The target is a STAS/SEC14 domain-containing protein from Flavobacteriaceae.

Target sequence: MKLAMVSTFEFSDDVVGIMIDSNVNKKLLDEIHKIIEEKFDREKPMNLFVEIREGVDIPVNIILKDLLFKLKNAARFKKIAVVTCSGIFQKAMKAKDLLMEAEVEVFTHKDRIVAMNWIAE

Starting minibinder: MTDAEWARAARIALRDLLYELFGDRELRERFDREALRLSREIGDIDEFTERVIEAFQAAFDEGLRNQ

Computed backbone of the complex, before any changes:
């Protein structure tokens, strides 16, 4: 199952972590979004950490679907950290920062620890 | 956020991303007009989402050809 190539973790009560270790299609993205939705809390927004492993291919339509999901749920996020080498993904996350109150930061893999510290602040 | 508010936010986000990628004002304007038309004509938000992504994909492919 492609879900088995996605790991979730929580390294604090307020941070949901997702590691993507395989190429993402529509079905896998839908499952990832379902996991995130299941962790939404009406009383407080979540901090989301997403790492996309080097070499993972993410088609532009999947990046857009993810961007629109995050916009639809903008009030449910406080901080979003994305670790990726994808330039299009980086630009997509920066573009929505102008439209959301959530703090969004994008990191390369060499800065993974910086990203983990930043999302936990 | 209402469906209408989200549809507007989605259009602006995608329009701005398209411009960030290609720096092409005409491409951005054409996408914006198409996305706005879709938001007015499609009541079902899931259908709108699929259609606006398709419109962006078409504009993205055009942007790549123009480079």

All structures and effects described here were predicted by a structural model, and none has been verified by experiment.

The first mutant was L21W, in the binder's first helix, where Leu21 rested against the target's Lys91. It ranked far worse than the starting design. The tryptophan kept Lys91 and reached the target's Gly87 and Ile88 as well, so the problem was no shortage of contact. A rigid indole may simply have been too bulky to fit here without disturbing its neighbours.

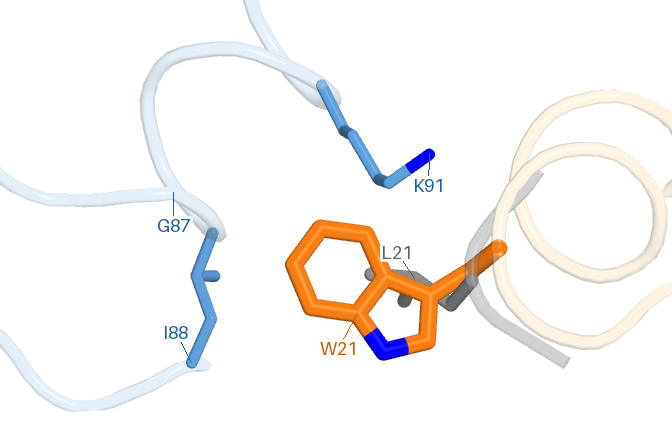
L21W is shown with the target's Gly87, Ile88 and Lys91, with the old side chain in gray, the new one in orange and target residues in blue. Dashes in these pictures mark polar contacts in a single prediction; the description keeps to bonds found in a majority of the models.

Q57N shortened Gln57, in the third helix, which only grazed the target's Val60 and Asn61. The predicted effect was negative. Asparagine brushed the same residues and Leu64, while the binder's Leu21 lost the target's Lys91 and its Ile53 lost Asn61. Pulling the amide closer to the backbone may have shifted how the binder sat, and asparagine is also a poorer helix former.

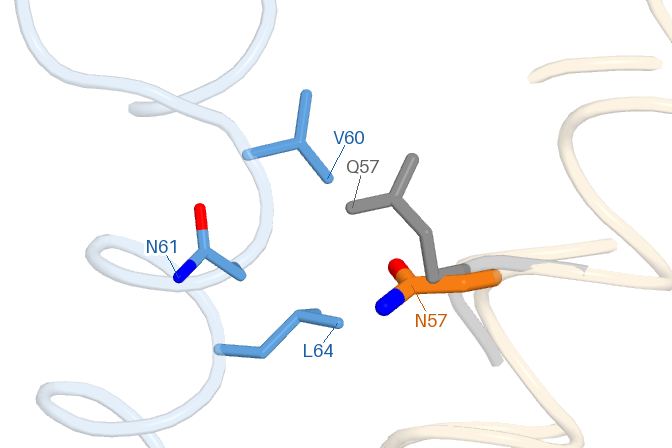
Q57N is shown beside the target's Val60, Asn61 and Leu64.

F56I replaced the neighbouring Phe56, whose ring lay against the target's Leu64. This mutant ranked far worse, and the model could not place it reliably on the target. With no dependable contacts to read, I can only suggest that a short, branched side chain left unfilled the space the ring had occupied.

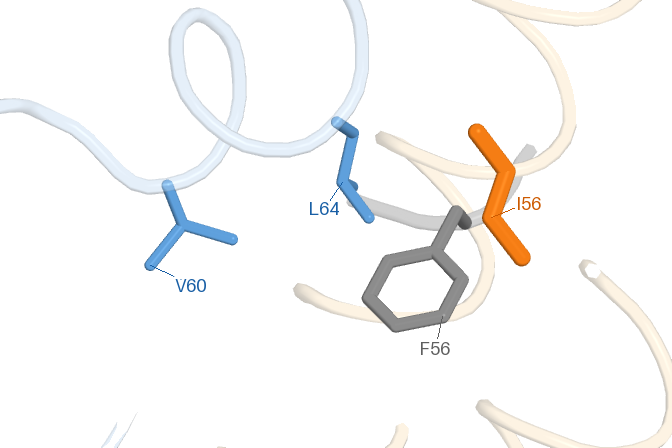
F56I is shown with the target's Val60 and Leu64.

In the first helix, Ile12 touched the target's Leu99, and I12L exchanged it for its isomer. The mutant ranked worse. Leucine made no consistent contact with the target, which suggests that the position of the branch, more than hydrophobicity alone, let isoleucine meet Leu99.

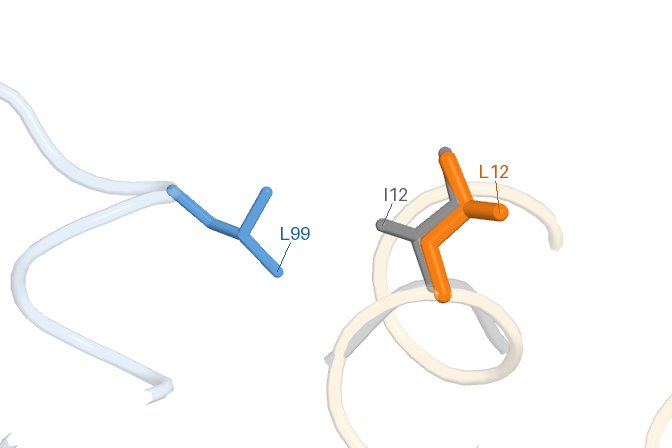
I12L is shown near the target's Leu99.

A10V enlarged Ala10, a first-helix residue in light contact with the target's Leu68. The predicted effect was strongly negative. Valine did press against Leu68, but the binder's Leu14 lost that same residue and its Ile53 lost the target's Asn61. The extra methyl groups probably acted as a wedge, holding other side chains off the surface.

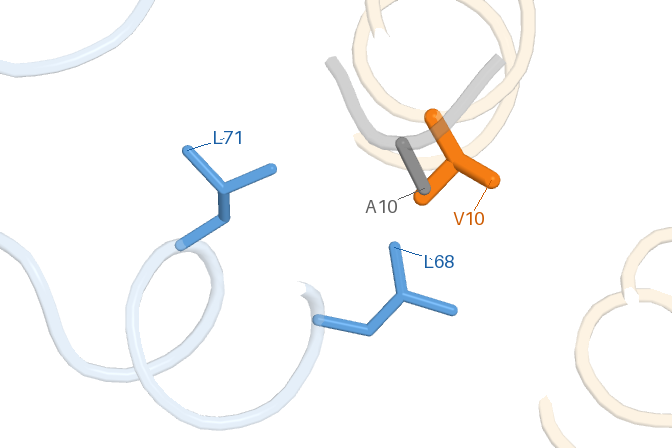
A10V is shown with the target's Leu68 and Leu71.

T49E changed Thr49, in the third helix, which also just reached the target's Leu68. It ranked better and became the best design so far. Glutamate lay more fully against Leu68, presumably through its methylene groups, and the binder's Ala9 gained contact with the target's Leu71. A negative charge may also have suited a patch flanked by the target's Lys65 and Lys72, although no salt bridge appeared in this structure.

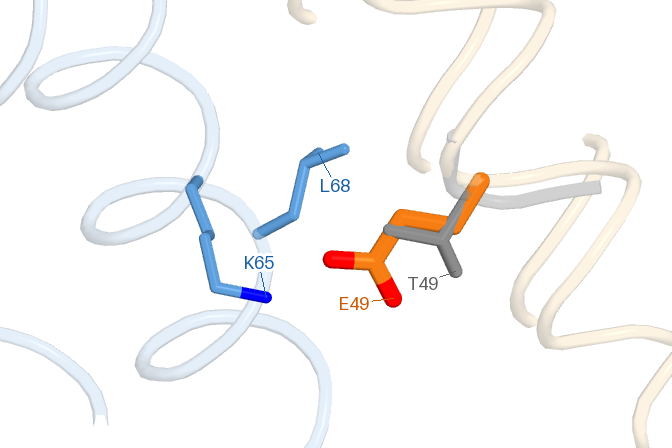
T49E is shown with the target's Lys65 and Leu68.

On that background, F60Y added a hydroxyl to Phe60, a third-helix residue touching the target's Val60 and Ile88. The ranking was essentially unchanged, and phenylalanine stayed. Tyrosine held on to Val60 but no longer engaged Ile88, so keeping an aromatic ring seemed to matter more than keeping that particular contact.

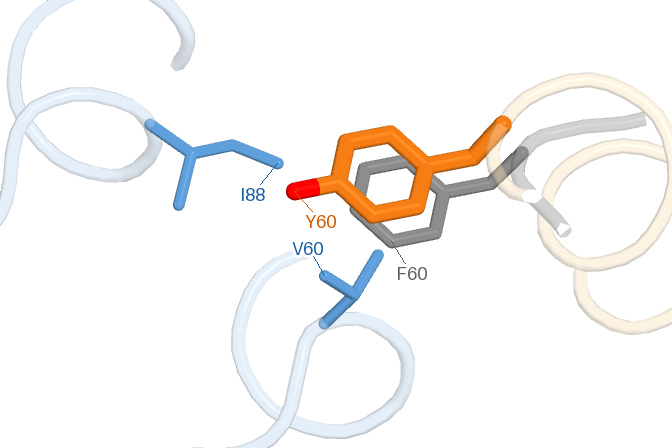
F60Y is shown with the target's Val60 and Ile88.

E49K reversed the charge of Glu49, which lay along the target's Leu68. It ranked far worse than the best design so far. Lysine still touched Leu68, and the binder's Glu50 formed a salt bridge with the target's Lys65, but the contact between binder Ala9 and target Leu71 disappeared. Since both long side chains reached Leu68, charge was the likelier difference, with a positive group poorly placed near the target's lysines.

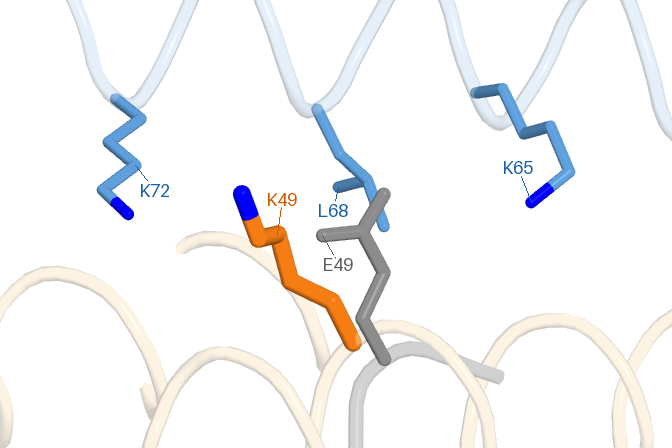
E49K is shown with the target's Lys65, Leu68 and Lys72.

F56V put a small, branched residue in place of Phe56, which in the best design so far touched the target's Val60 and Leu64. The change had a large negative predicted effect. Valine hardly reached Leu64, the binder's Ile53 came away from the target's Asn61 and Lys65, and its Ala9 left Leu71. A new salt bridge from binder Glu49 to target Lys72 did not compensate. The ring apparently supported the fit well beyond its own contacts.

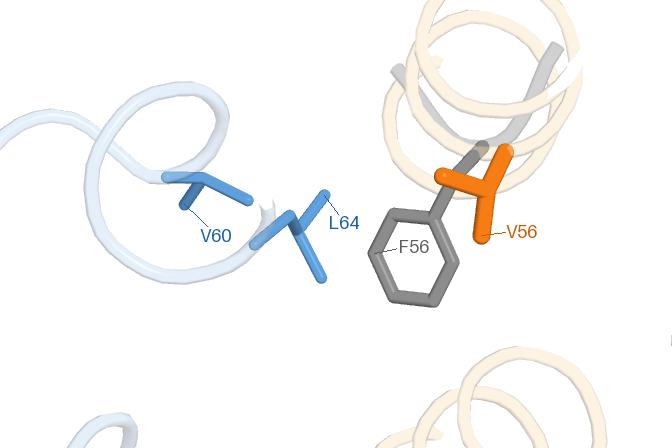
F56V is shown with the target's Val60 and Leu64.

Q57K introduced a longer, charged side chain at Gln57, which skimmed the target's Val60 and Asn61. The resulting design ranked worse. Lysine made firmer contact with Val60, so the contacts offer little explanation. Positive charge may have been unwelcome on this lysine-rich face, but the neutral asparagine had also fared poorly, so glutamine's combination of length and neutrality may have been what counted.

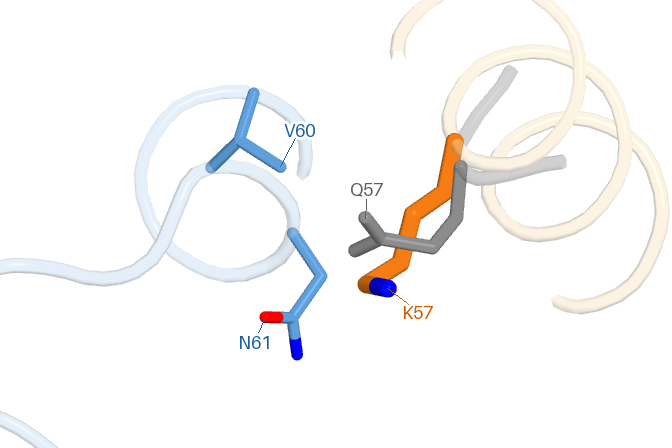
Q57K is shown with the target's Val60 and Asn61.

With F56Y, the Phe56 ring that touched the target's Val60 and Leu64 acquired a hydroxyl. The predicted effect was negative, though milder than for isoleucine or valine. Tyrosine retained Leu64 and lost Val60. The ring probably preserved much of the fit, while its polar tip was awkward in these nonpolar surroundings.

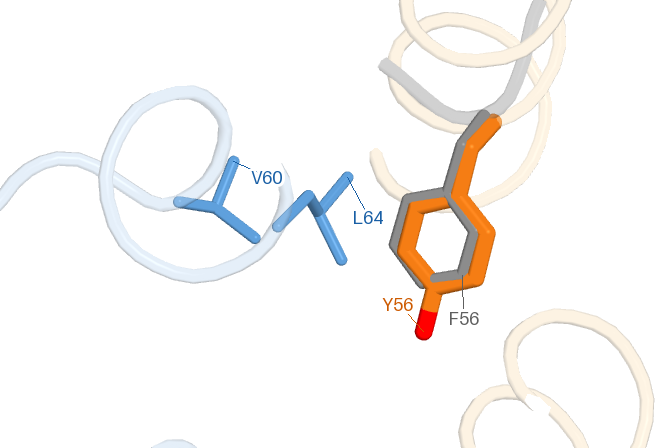
F56Y is shown with the target's Val60 and Leu64.

L17E placed an acid in the first helix, where Leu17 sat against the target's Lys91 and Ala92. This design ranked far worse. Glutamate touched Ala92 and Ala95 and made a hydrogen bond to the Ala95 backbone, but it lost Lys91, and the binder's Ala9 lost the target's Leu71. The hydrogen bond was probably poor repayment for partly burying a carboxylate, even with lysines nearby.

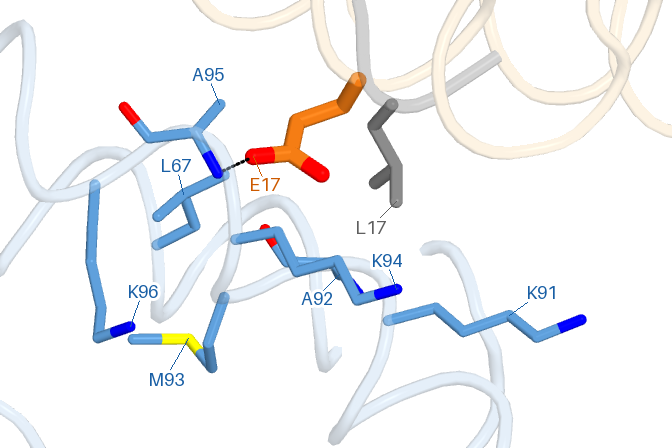
L17E is shown with the target's Leu67 and the stretch from Lys91 to Lys96.

F60I substituted an aliphatic side chain for the Phe60 ring, which spanned the target's Val60 and Ile88. The effect was predicted to be strongly negative. Isoleucine found no lasting contact with the target, and the binder's Leu14 slipped off the target's Leu68. Given that tyrosine had been tolerated, the position seemed to need the reach of an aromatic ring.

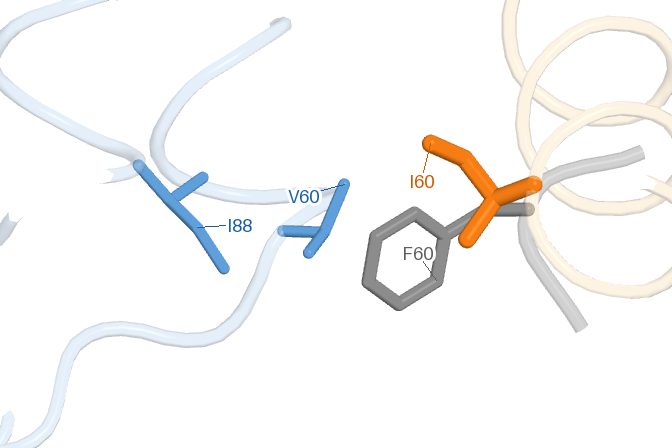
F60I is shown with the target's Val60 and Ile88.

W6F reduced the size of Trp6, near the start of the first helix, which leaned on the target's Leu68 and Lys72. It ranked better, and the design carrying both T49E and W6F became the best so far. Phenylalanine kept those contacts, and the binder's Glu49 now formed a salt bridge with Lys72. The smaller ring may have left the lysine room to turn toward the glutamate while still covering Leu68.

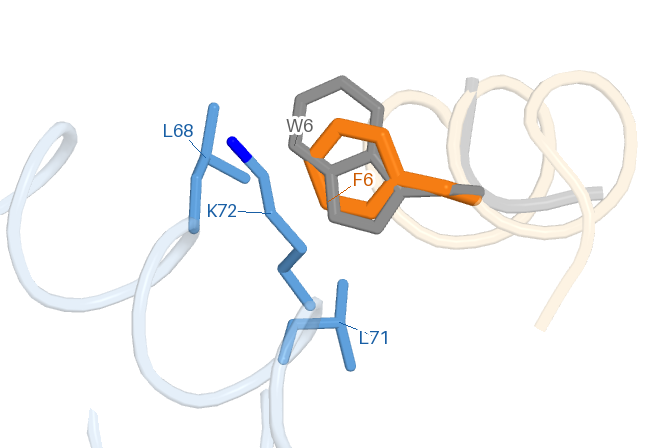
W6F is shown with the target's Leu68, Leu71 and Lys72.

V52L lengthened Val52, a third-helix residue at the fringe of the target's Leu68. The predicted effect was neutral, and the change was not kept. Leucine made equally slight contact with Leu68, so the added carbon seemed to contribute little to the interface.

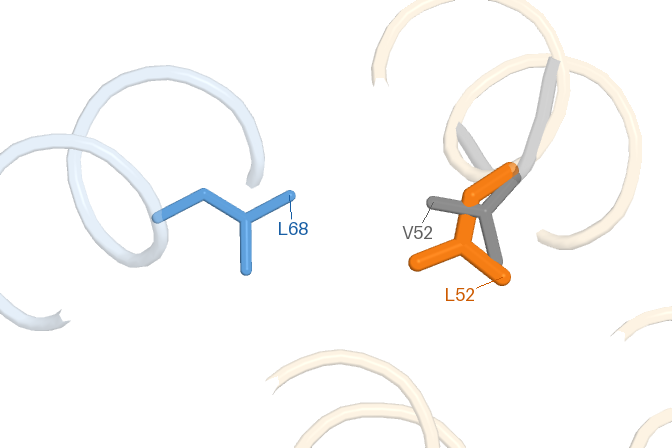
V52L is shown near the target's Leu68.

A13V added bulk at Ala13 in the first helix, which lightly touched the target's Leu71, Ala95 and Leu99. It ranked about level with the best design so far, so alanine remained. Valine settled against the target's Leu67 and Leu99. There seemed to be more room here than at binder position 10, though any gain in packing may have been offset by valine's weaker preference for a helix.

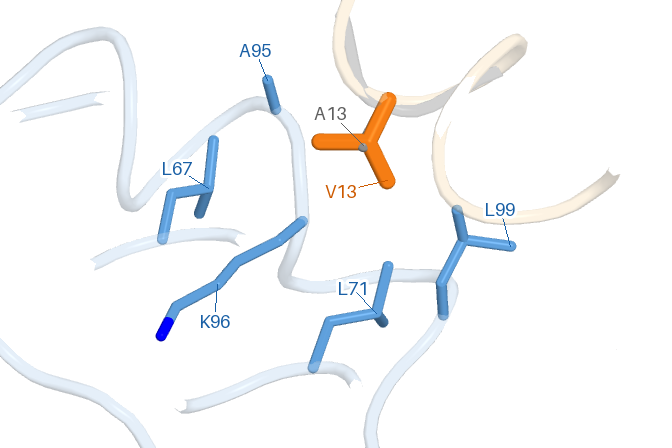
A13V is shown with the target's Leu67, Leu71, Ala95, Lys96 and Leu99.

Y19F removed the hydroxyl from Tyr19, a first-helix residue with no regular target contact. The ranking hardly moved, and tyrosine was retained. Phenylalanine stayed clear of the target too, as expected for a position outside the interface.

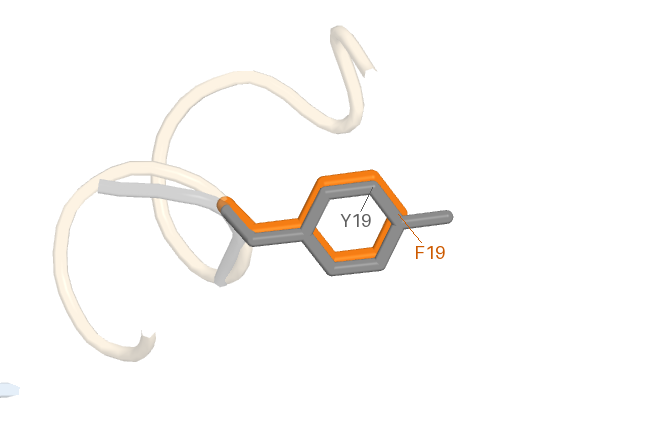
Y19F is shown with no target residue close enough to be drawn.

F56L put leucine in place of Phe56, which in the best design so far lay against the target's Leu64. The mutant ranked far worse. Leucine still touched Leu64, so the contacts alone did not account for the drop. Taken with isoleucine, valine and tyrosine, it suggested that this site needed the size and flat shape of a ring, preferably without a polar group.

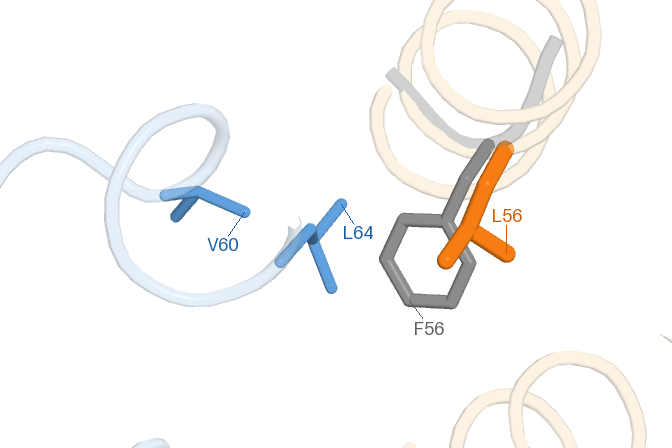
F56L is shown with the target's Val60 and Leu64.

The best design overall carried W6F and T49E. It ranked far better than the starting design, and its interface was predicted with confidence.

Final sequence: MTDAEFARAARIALRDLLYELFGDRELRERFDREALRLSREIGDIDEFEERVIEAFQAAFDEGLRNQ

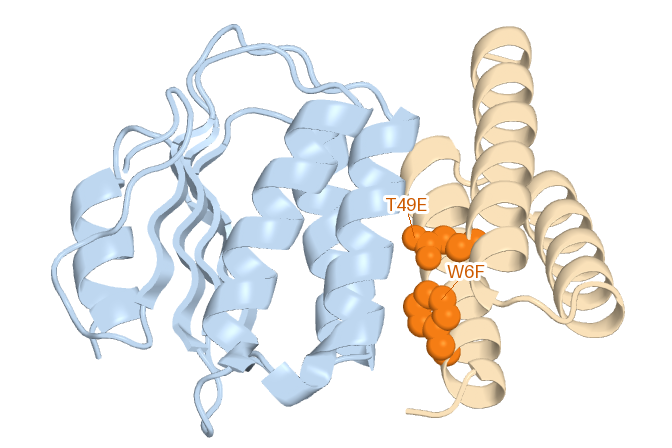
The final complex is shown with the target in pale blue, the binder in pale orange and the changed side chains, Phe6 and Glu49, as orange spheres.

For this target, the predictions favor a binder that lays closely fitted nonpolar side chains across the helical surface around the target's Val60, Leu64 and Leu68, and puts acids by the lysines at its rim. On the binder's third helix, they favor phenylalanine at 56 against Leu64, phenylalanine or tyrosine at 60 against Val60, glutamine at 57, and glutamate at 49 lying over Leu68 and pairing with Lys72. On the first helix, they favor phenylalanine over tryptophan at 6, a small residue at 10, isoleucine at 12 for the target's Leu99, and leucines at 17 and 21 beside its Lys91.

The modelled interface also rests on the binder's Ala9 against target Leu71, Leu14 against Leu64 and Leu68, Ile53 along the surface from Asn61 to Leu68, and Glu20 in a salt bridge with Lys91, though none of these was varied. Binder positions 13, 19 and 52 tolerated conservative changes. The predictions argue against aliphatic replacements for the rings at 56 and 60, extra bulk at 10 or 21, lysine at 49 or 57, and an acid at 17, even when the new side chain makes a contact of its own.